Scientist: What surface does this nanobody cover on its target, the MmcQ/YjbR family DNA-binding protein from Erysipelothrix?

The target sequence is: MKPEKIKQVCLQNKGTVYDFKEEWNAERALVGGKMYLMMGTNKEGDPIVTVKAEPSEGARYREMYPGIITEGYYMNKVHWISIRMDKEVDETLIETLINESYELIFKSLTKKMQTEIK

The starting binder is: QVQLVESGGGSVQAGGSLRLSCAASGVTSSIIAMGWFRQAPGKQREFVAAITVSLGATYYADSVKGRFTITRDNAKNTMYLQMDSLKPEDTAVYYCNALQRLSPYSLGFYWGQGTQVTVSS

Computed backbone of the complex, before any changes:
């Protein structure tokens, strides 16, 4: 999946702010000031997208996609996963993982903020 | 919802072969991937193999590479695990699993009931 399509998927989620964080050399998607996606490279220079996932689901994604879905790079390894963007992966899976991360972060916002965004 | 039914488990001597089947029924059109996990008594459930629906890509645990083969028959919504050169260490309950897209925002994992594989020396 191309980086431009990742951004397009993020921008379909209501209230998304998409920026670039120079300190990490990474693009980010945020909702309500909280990040739900980071796009950059790992230590080896591989392109990755990092998103939030429920811990038990994240573990299962990593098991089913060995070498493709890994523990979150530079993030809390229990709650975040990284997806290798240089590997062939079903685009529907990637889109759904992005959207699940958005929903996890959105639901963590105050109810007032949720109402104002939606 | 997806329902998964495993079959083909049983007892075999070391070096033998078994073929497991997993039939998927219900709302199957949004299944993204299917796989096999196993759990031996007193151990954590571990990944065995997976196959993706769209790309047909296969993945295997290191402990089974070269001995096990996962395949899928799209017309029957059935996945198979051919297990050759079986070892006593392969003794476990084998679980079929499916990853399904439930909505644009939700994935689901579905599990079968499990089928016992026993490999005797």
């Amino acid at each position: 999946m191309k980086p431009e399509k990742i951004k397009q998927v993020c921008l379909q989620n209501k209230g998304t702010v998409y920026d670039f964080k120079e300190e990490w050399n990474a693009e980010r998607a945020l909702v309500g000031g909280k990040m739900y996606l980071m796009m950059g490279t790992n230590k080896e220079g591989d392109p990755i997208v990092t998103v939030k996932a429920e811990p038990s689901e994240g573990a299962r994604y990593r098991e089913m996609y060995p070498g493709i879905i890994t523990e979150g790079y530079y993030m809390n390894k229990v709650h975040w996963i990284s997806i290798r963007m240089d590997k062939e992966v079903d685009e529907t899976l990637i889109e759904t993982l992005i959207n699940e991360s958005y929903e996890l972060i959105f639901k963590s916002l105050t109810k007032k903020m949720q109402t104002e965004i939606k | 919802q997806v329902q998964l039914v495993e079959s083909g488990g049983g007892s075999v001597q070391a070096g033998g072969s078994l073929r497991l089947s997993c039939a998927a029924s219900g709302v199957t059109s949004s299944i993204i991937a299917m796989g096999w996990f196993r759990q031996a008594p007193g151990k954590q459930r571990e990944f065995v193999a997976a196959i993706t629906v769209s790309l047909g890509a296969t993945y295997y645990a290191d402990s089974v590479k070269g001995r096990f083969t996962i395949t899928r028959d799209n017309a029957k919504n059935t996945m198979y695990l051919q297990m050759d050169s079986l070892k006593p260490e392969d003794t476990a309950v084998y679980y079929c699993n499916a990853l399904q897209r439930l909505s644009p925002y939700s994935l689901g994992f579905y599990w079968g009931q499990g089928t016992q594989v026993t490999v005797s020396s």

Colleague: It covers two helices and their neighbouring loops, where the target's Tyr61, Met64, Tyr65 and Leu93 offer nonpolar surface among charged residues such as Arg60, Glu100 and Glu103. Numbering runs sequentially along each chain, with no antibody scheme. All structures here are predictions, and every effect on binding is computed from them rather than measured.

Scientist: The first round pairs Y105R with S106H in CDR3. How does it fare?

Colleague: It outperforms the start in silico and becomes the running best. Like the tyrosine, Arg105 hydrogen bonds to the target's Asn13 and rests against Asn99 and Glu103, but it adds a salt bridge to Glu103. His106, like the serine, only grazes the target, and the binder's Tyr59 loses contact with target Tyr65. The charge pairing plausibly helps, though neither edit is tested alone.

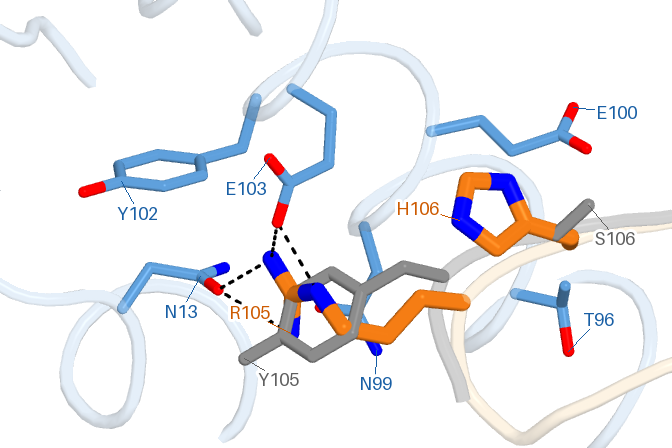
Y105R and S106H near target Asn13, Asn99, Glu100 and Glu103, with old side chains gray, new ones orange and target residues blue. Here and below, any dashes link polar atoms that lie close in one sampled model; the text follows the consensus of the predictions, so the two can differ.

Scientist: What about G35L, in CDR1?

Colleague: That design is far less likely to bind, by the model. Gly35 lies just within reach of the target's Met64, and with leucine there is no reliable placement of the binder. The position may lack room for a side chain.

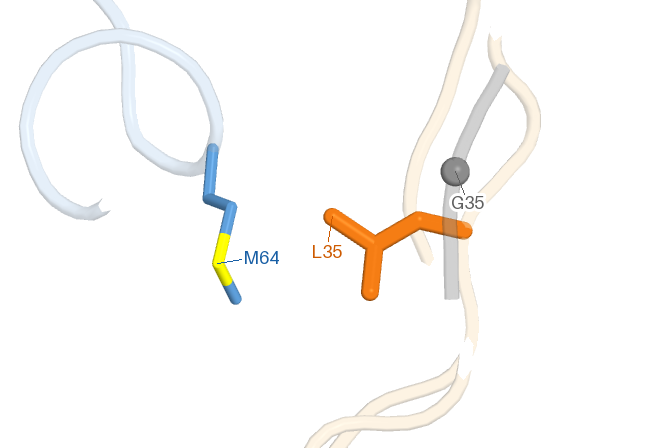
G35L beside target Met64.

Scientist: And N97H, at the base of CDR3?

Colleague: It underperforms the running best by a wide margin in silico. Asparagine only brushes the target's Met64, whereas histidine presses against it, and binder Phe47 gains contact with target Pro66. The contacts don't explain the loss, but they show that touching more of the target need not help.

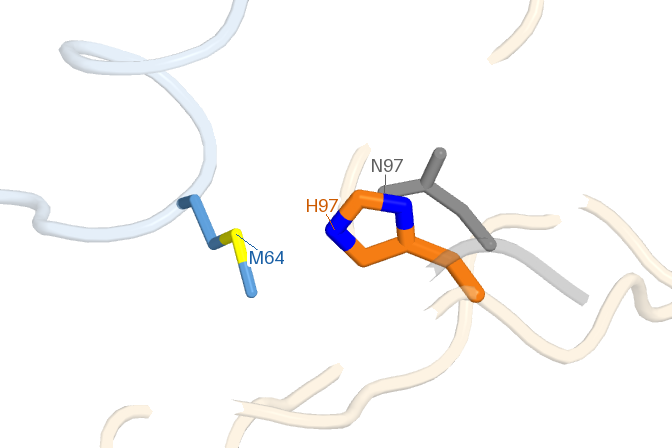
N97H beside target Met64.

Scientist: What happens with R105G?

Colleague: Binding becomes much less likely, by the model. Glycine removes the side chain that reaches the target's Asn13, Asn99 and Glu103, and no dependable complex emerges. Losing that anchor, loosening CDR3, or both could be responsible.

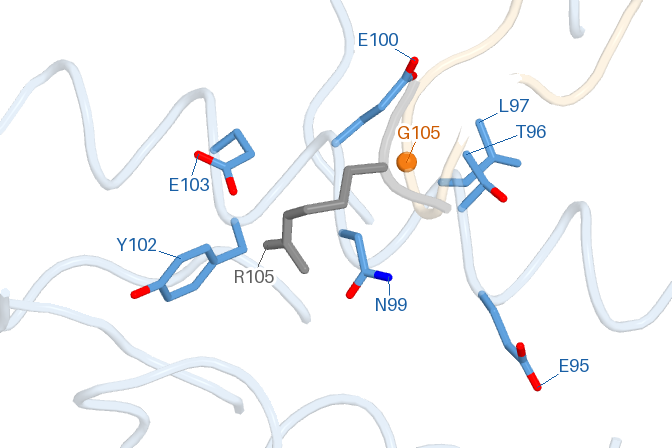
R105G laid onto the earlier design's pose, near target Asn99, Glu100 and Glu103.

Scientist: How does Q100L do, also in CDR3?

Colleague: It outperforms the running best in silico and is carried forward. Neither glutamine nor leucine keeps a steady hold on the target. Elsewhere, binder Leu99 gains target Tyr61 and binder Trp111 gains target Arg60, while binder Phe37 and Leu99 both let go of target Met64. The benefit seems indirect, perhaps through how the loop sits.

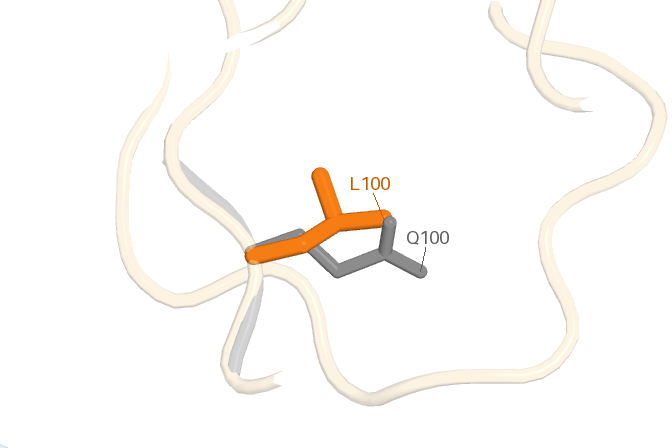
Q100L, with no target residue close enough to draw.

Scientist: The next round is T52V, in CDR2. What is the result?

Colleague: The design is far less likely to bind, by the model. Valine leans on the target's Tyr65 just as threonine does, and binder Ser54 gains a hydrogen bond to target Asp90, so the contacts offer no clear cause. The edit swaps a hydroxyl for a methyl, and that hydroxyl may support the loop's shape.

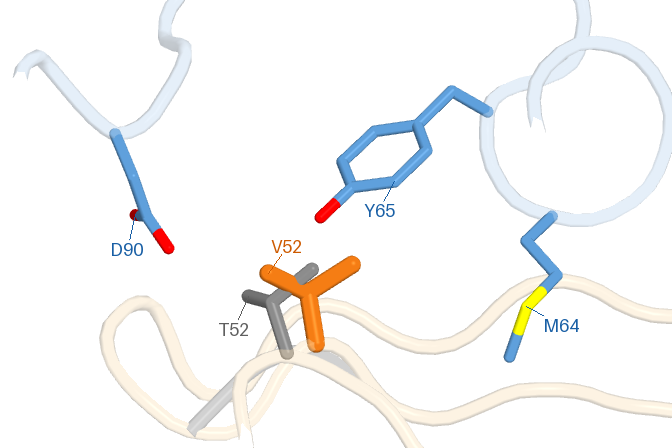
T52V with target Met64, Tyr65 and Asp90.

Scientist: And F109Y, back in CDR3?

Colleague: It underperforms heavily in silico. Phe109 nestles among the target's Glu57, Arg60, Tyr61 and Met64, whereas tyrosine keeps only Arg60 and Met64. Binder Trp111 also loses target Arg60, although binder Phe47 gains target Pro66. The site apparently cannot take the extra hydroxyl without shifting the ring.

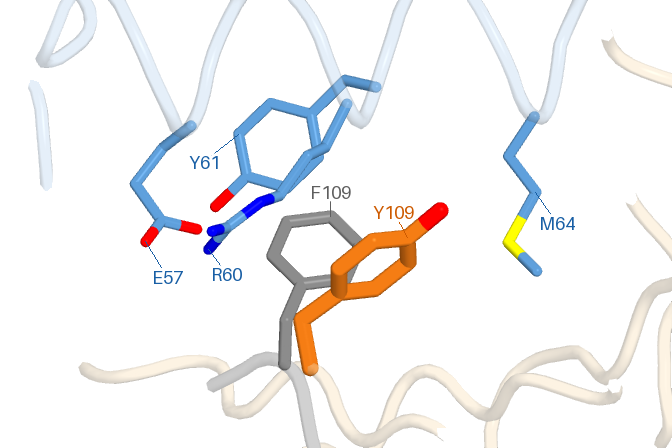
F109Y among target Glu57, Arg60, Tyr61 and Met64.

Scientist: What comes of M34Y in CDR1 together with R101S in CDR3?

Colleague: By the model, the pair makes binding far less likely. Arg101 lies against the target's Thr92 and hydrogen bonds to Thr96, while the short serine hardly reaches either. Binder position 34 stays at the fringe of target Met64. The lost reach is a reasonable suspect, but a bulky tyrosine could also disturb the nanobody's core.

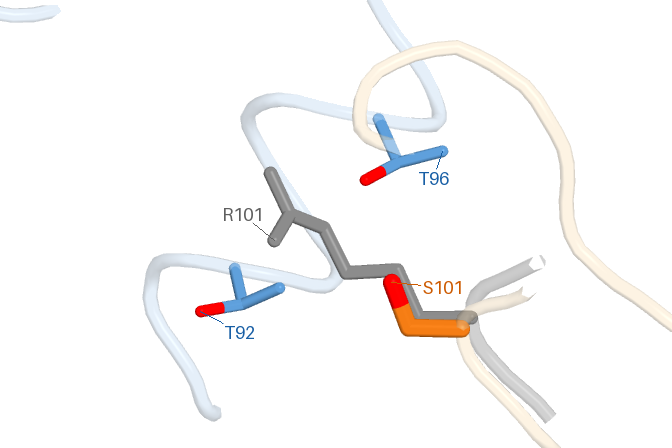
R101S beside target Thr92 and Thr96.

Scientist: What does G35E do?

Colleague: It underperforms severely in silico. Glycine's glancing contact with target Met64 gives way to a complex that cannot be placed with confidence. Since nonpolar leucine and charged glutamate fare alike, size or backbone geometry is a likelier problem than charge.

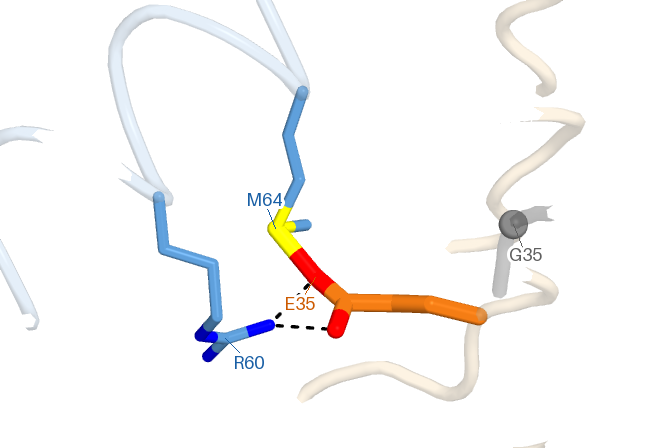
G35E near target Arg60 and Met64.

Scientist: How about L99G with R105K, both in CDR3?

Colleague: This variant is much less likely to bind, by the model. In the running best, Leu99 meets target Tyr61 and Arg105 engages target Asn13, Asn99 and Glu103. After the edits, the pose is too uncertain to read. Glycine gives up nonpolar bulk, while lysine keeps the charge but lacks arginine's broad hydrogen-bonding tip. Either could matter.

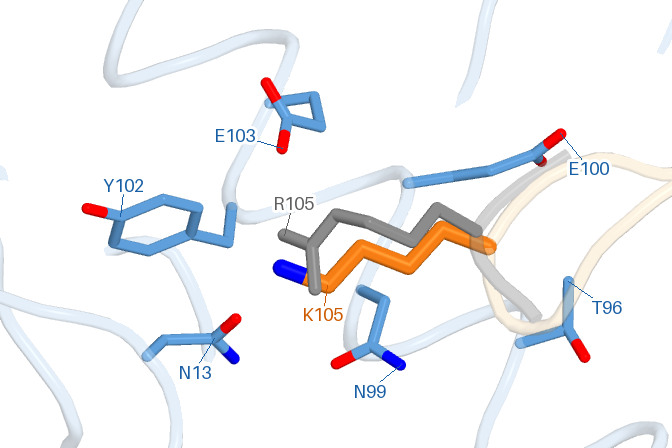
R105K laid onto the earlier design's pose, near target Asn13, Asn99 and Glu103.

Scientist: And F109D?

Colleague: In silico, it underperforms by a long way. Aspartate forms a salt bridge with the target's Arg60 but abandons Glu57, Tyr61 and Met64, while binder Phe37 regains target Met64. A charge pair appears to be a poor trade for the ring's broad fit.

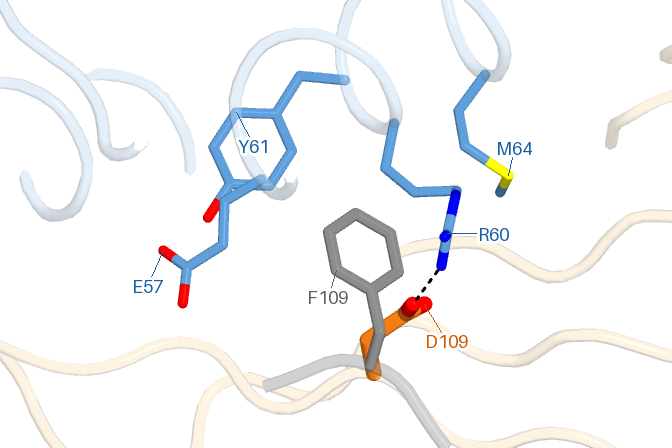
F109D with target Glu57, Arg60, Tyr61 and Met64.

Scientist: This round combines S54N in CDR2 with L99M. Where does that land?

Colleague: It is less likely to bind than the running best, by the model. Asn54 settles against target Asp90, which serine only skims. Met99 keeps target Tyr61 and adds Met64, which binder Phe37 also regains. Those gains leave the decline unexplained, and it cannot be assigned to either edit.

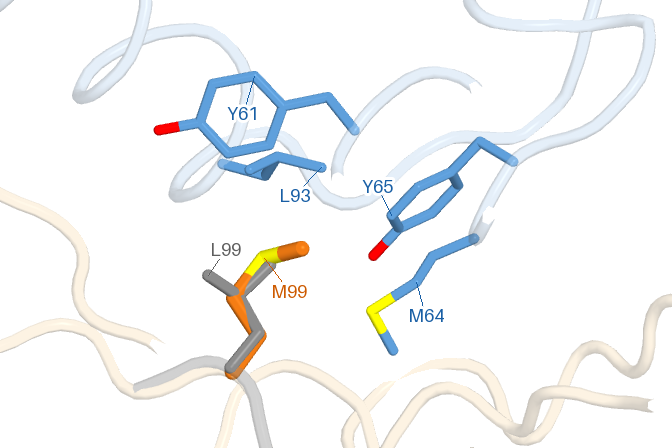
L99M among target Tyr61, Met64, Tyr65 and Leu93.

Scientist: What about G108K, in CDR3?

Colleague: Binding is more likely, by the model, so this becomes the running best. Neither glycine nor lysine makes lasting contact with the target, but binder Phe37 and Asn97 now both rest on target Met64. Replacing glycine may steady the loop between Leu107 and Phe109, or the positive charge may suit this largely acidic surface from a distance.

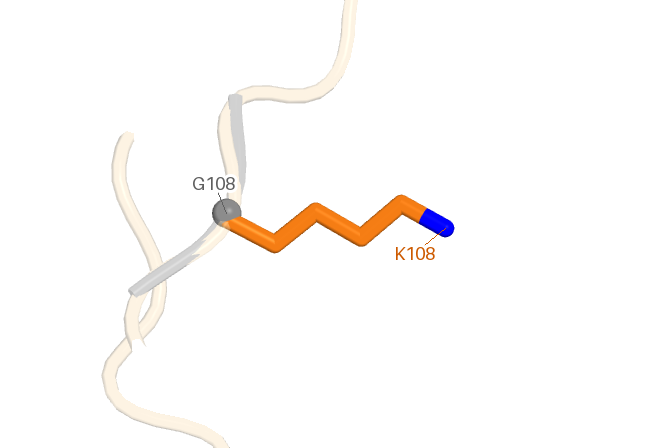
G108K, with no target residue near enough to show.

Scientist: And L99I?

Colleague: It comes out about level in silico, so leucine stays. Isoleucine retains target Tyr61 and adds Met64, while binder Phe109 loses its own contact with Met64. The position seems to tolerate a similar aliphatic side chain, with the packing merely redistributed.

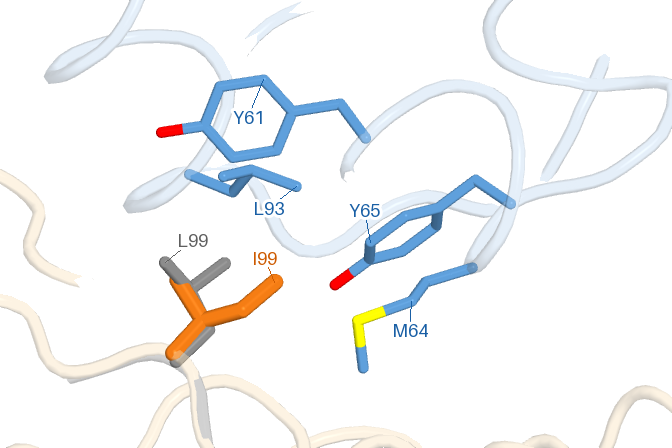
L99I with target Tyr61, Met64, Tyr65 and Leu93.

Scientist: How does F109S compare?

Colleague: It underperforms the running best in silico. Serine replaces the ring's packing with a hydrogen bond to target Glu57. Binder Phe37 gains target Arg60, binder His106 hydrogen bonds to target Glu100, and binder Asn97 leaves target Met64. The new contacts may cushion the loss of the ring without making up for it.

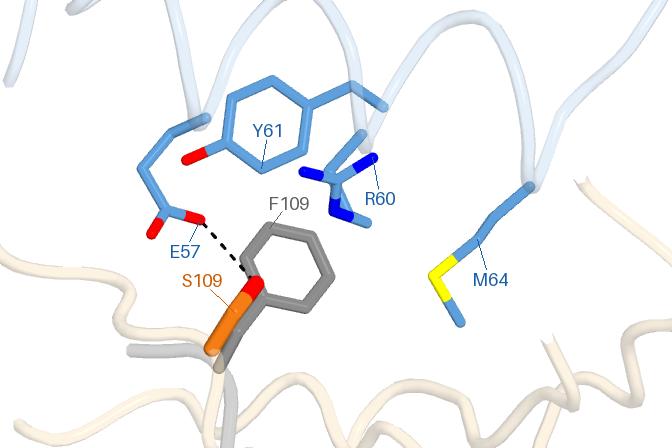
F109S near target Glu57, Arg60, Tyr61 and Met64.

Scientist: What is the effect of P104Q, in CDR3?

Colleague: The design is about as likely to bind as before, by the model, and proline is retained. Both residues hydrogen bond to the target's Asn99 through their backbone, which is probably why the side chain makes little difference.

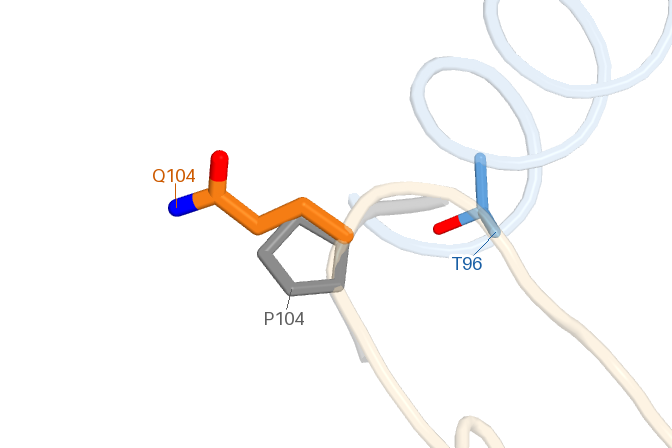
P104Q near target Thr96.

Scientist: And F109P?

Colleague: That edit makes binding far less likely, by the model. Proline still touches the target's Glu57 and Arg60 but misses Tyr61 and Met64. Besides giving up those nonpolar partners, it may force an awkward backbone shape on the loop.

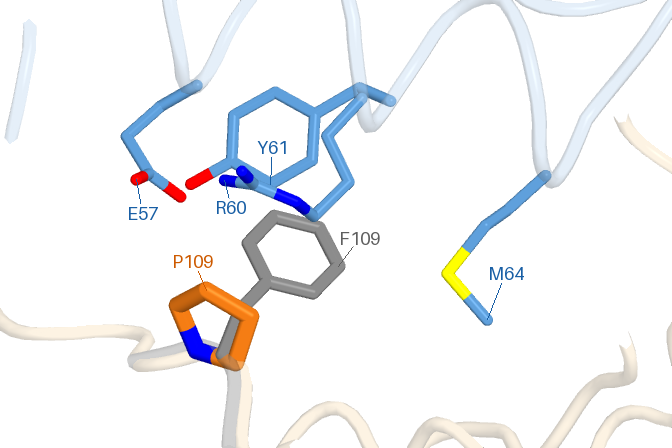
F109P beside target Glu57, Arg60, Tyr61 and Met64.

Scientist: What happens when L99M and F109Y come together?

Colleague: They underperform sharply in silico. Met99 keeps target Tyr61 and adds Tyr65. Tyr109 lies against the target's Arg60, Tyr61 and Met64 and hydrogen bonds to the backbone of Arg60 and Tyr61, but loses Glu57. Binder Phe47 and Asn97 both leave target Met64, with Phe47 gaining target Pro66. The earlier round with F109Y alone makes tyrosine a suspect, though methionine may contribute.

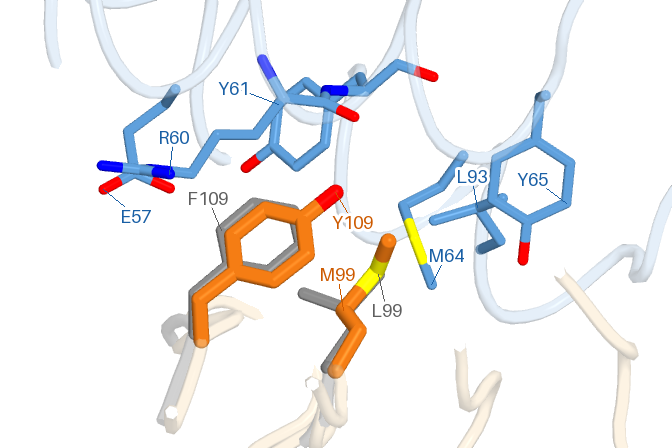
F109Y and L99M among target Glu57, Arg60, Tyr61, Met64 and Tyr65.

Scientist: How does L107V fare, in CDR3?

Colleague: It is much less likely to bind, by the model. Leu107 spans both helices, touching the target's Tyr61, Leu93, Thr96, Leu97 and Glu100. Valine preserves the backbone hydrogen bond to Glu100, but its packing shrinks to Tyr61 and Thr96, and binder Asn97 loses target Met64. It seems too short to reach the target's leucines.

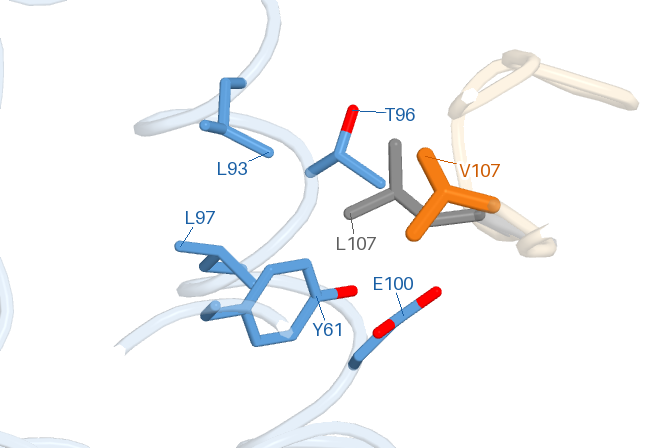
L107V with target Tyr61, Leu93, Thr96, Leu97 and Glu100.

Scientist: Which design is best overall?

Colleague: The one carrying Y105R, S106H, Q100L and G108K. It far outperforms the start in silico, and its interface is predicted with confidence.

Its sequence is: QVQLVESGGGSVQAGGSLRLSCAASGVTSSIIAMGWFRQAPGKQREFVAAITVSLGATYYADSVKGRFTITRDNAKNTMYLQMDSLKPEDTAVYYCNALLRLSPRHLKFYWGQGTQVTVSS

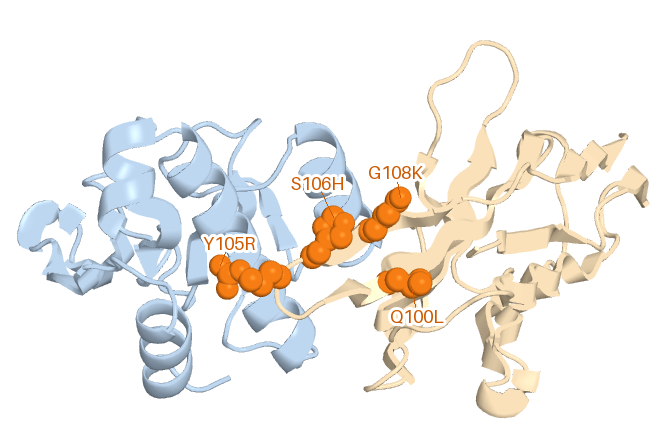
The whole final complex, with the target pale blue, the binder pale orange and side chains that differ from the start as orange spheres.

Scientist: So what does this target want from a binder?

Colleague: The predictions favor a closely fitted nonpolar centre in CDR3, with Leu107 reaching between the helices and Phe109 against the target's Tyr61 and Met64. Binder position 99 accepts leucine or isoleucine. Around that centre they favor long polar side chains, with Arg105 pairing with target Glu103 and, less certainly, Arg101 reaching target Thr96. The binder's Phe37 and Phe47 cover target Glu63 and Met64, though no edit tests them.

They also favor keeping the binder's Gly35, Thr52 and Asn97, and looking for gains at loop positions without steady target contact, as with Leu100 and Lys108. They argue against adding bulk at 35, shortening 107, stripping the side chain from 105, or trading the plain ring at 109 for a hydrogen bond or salt bridge.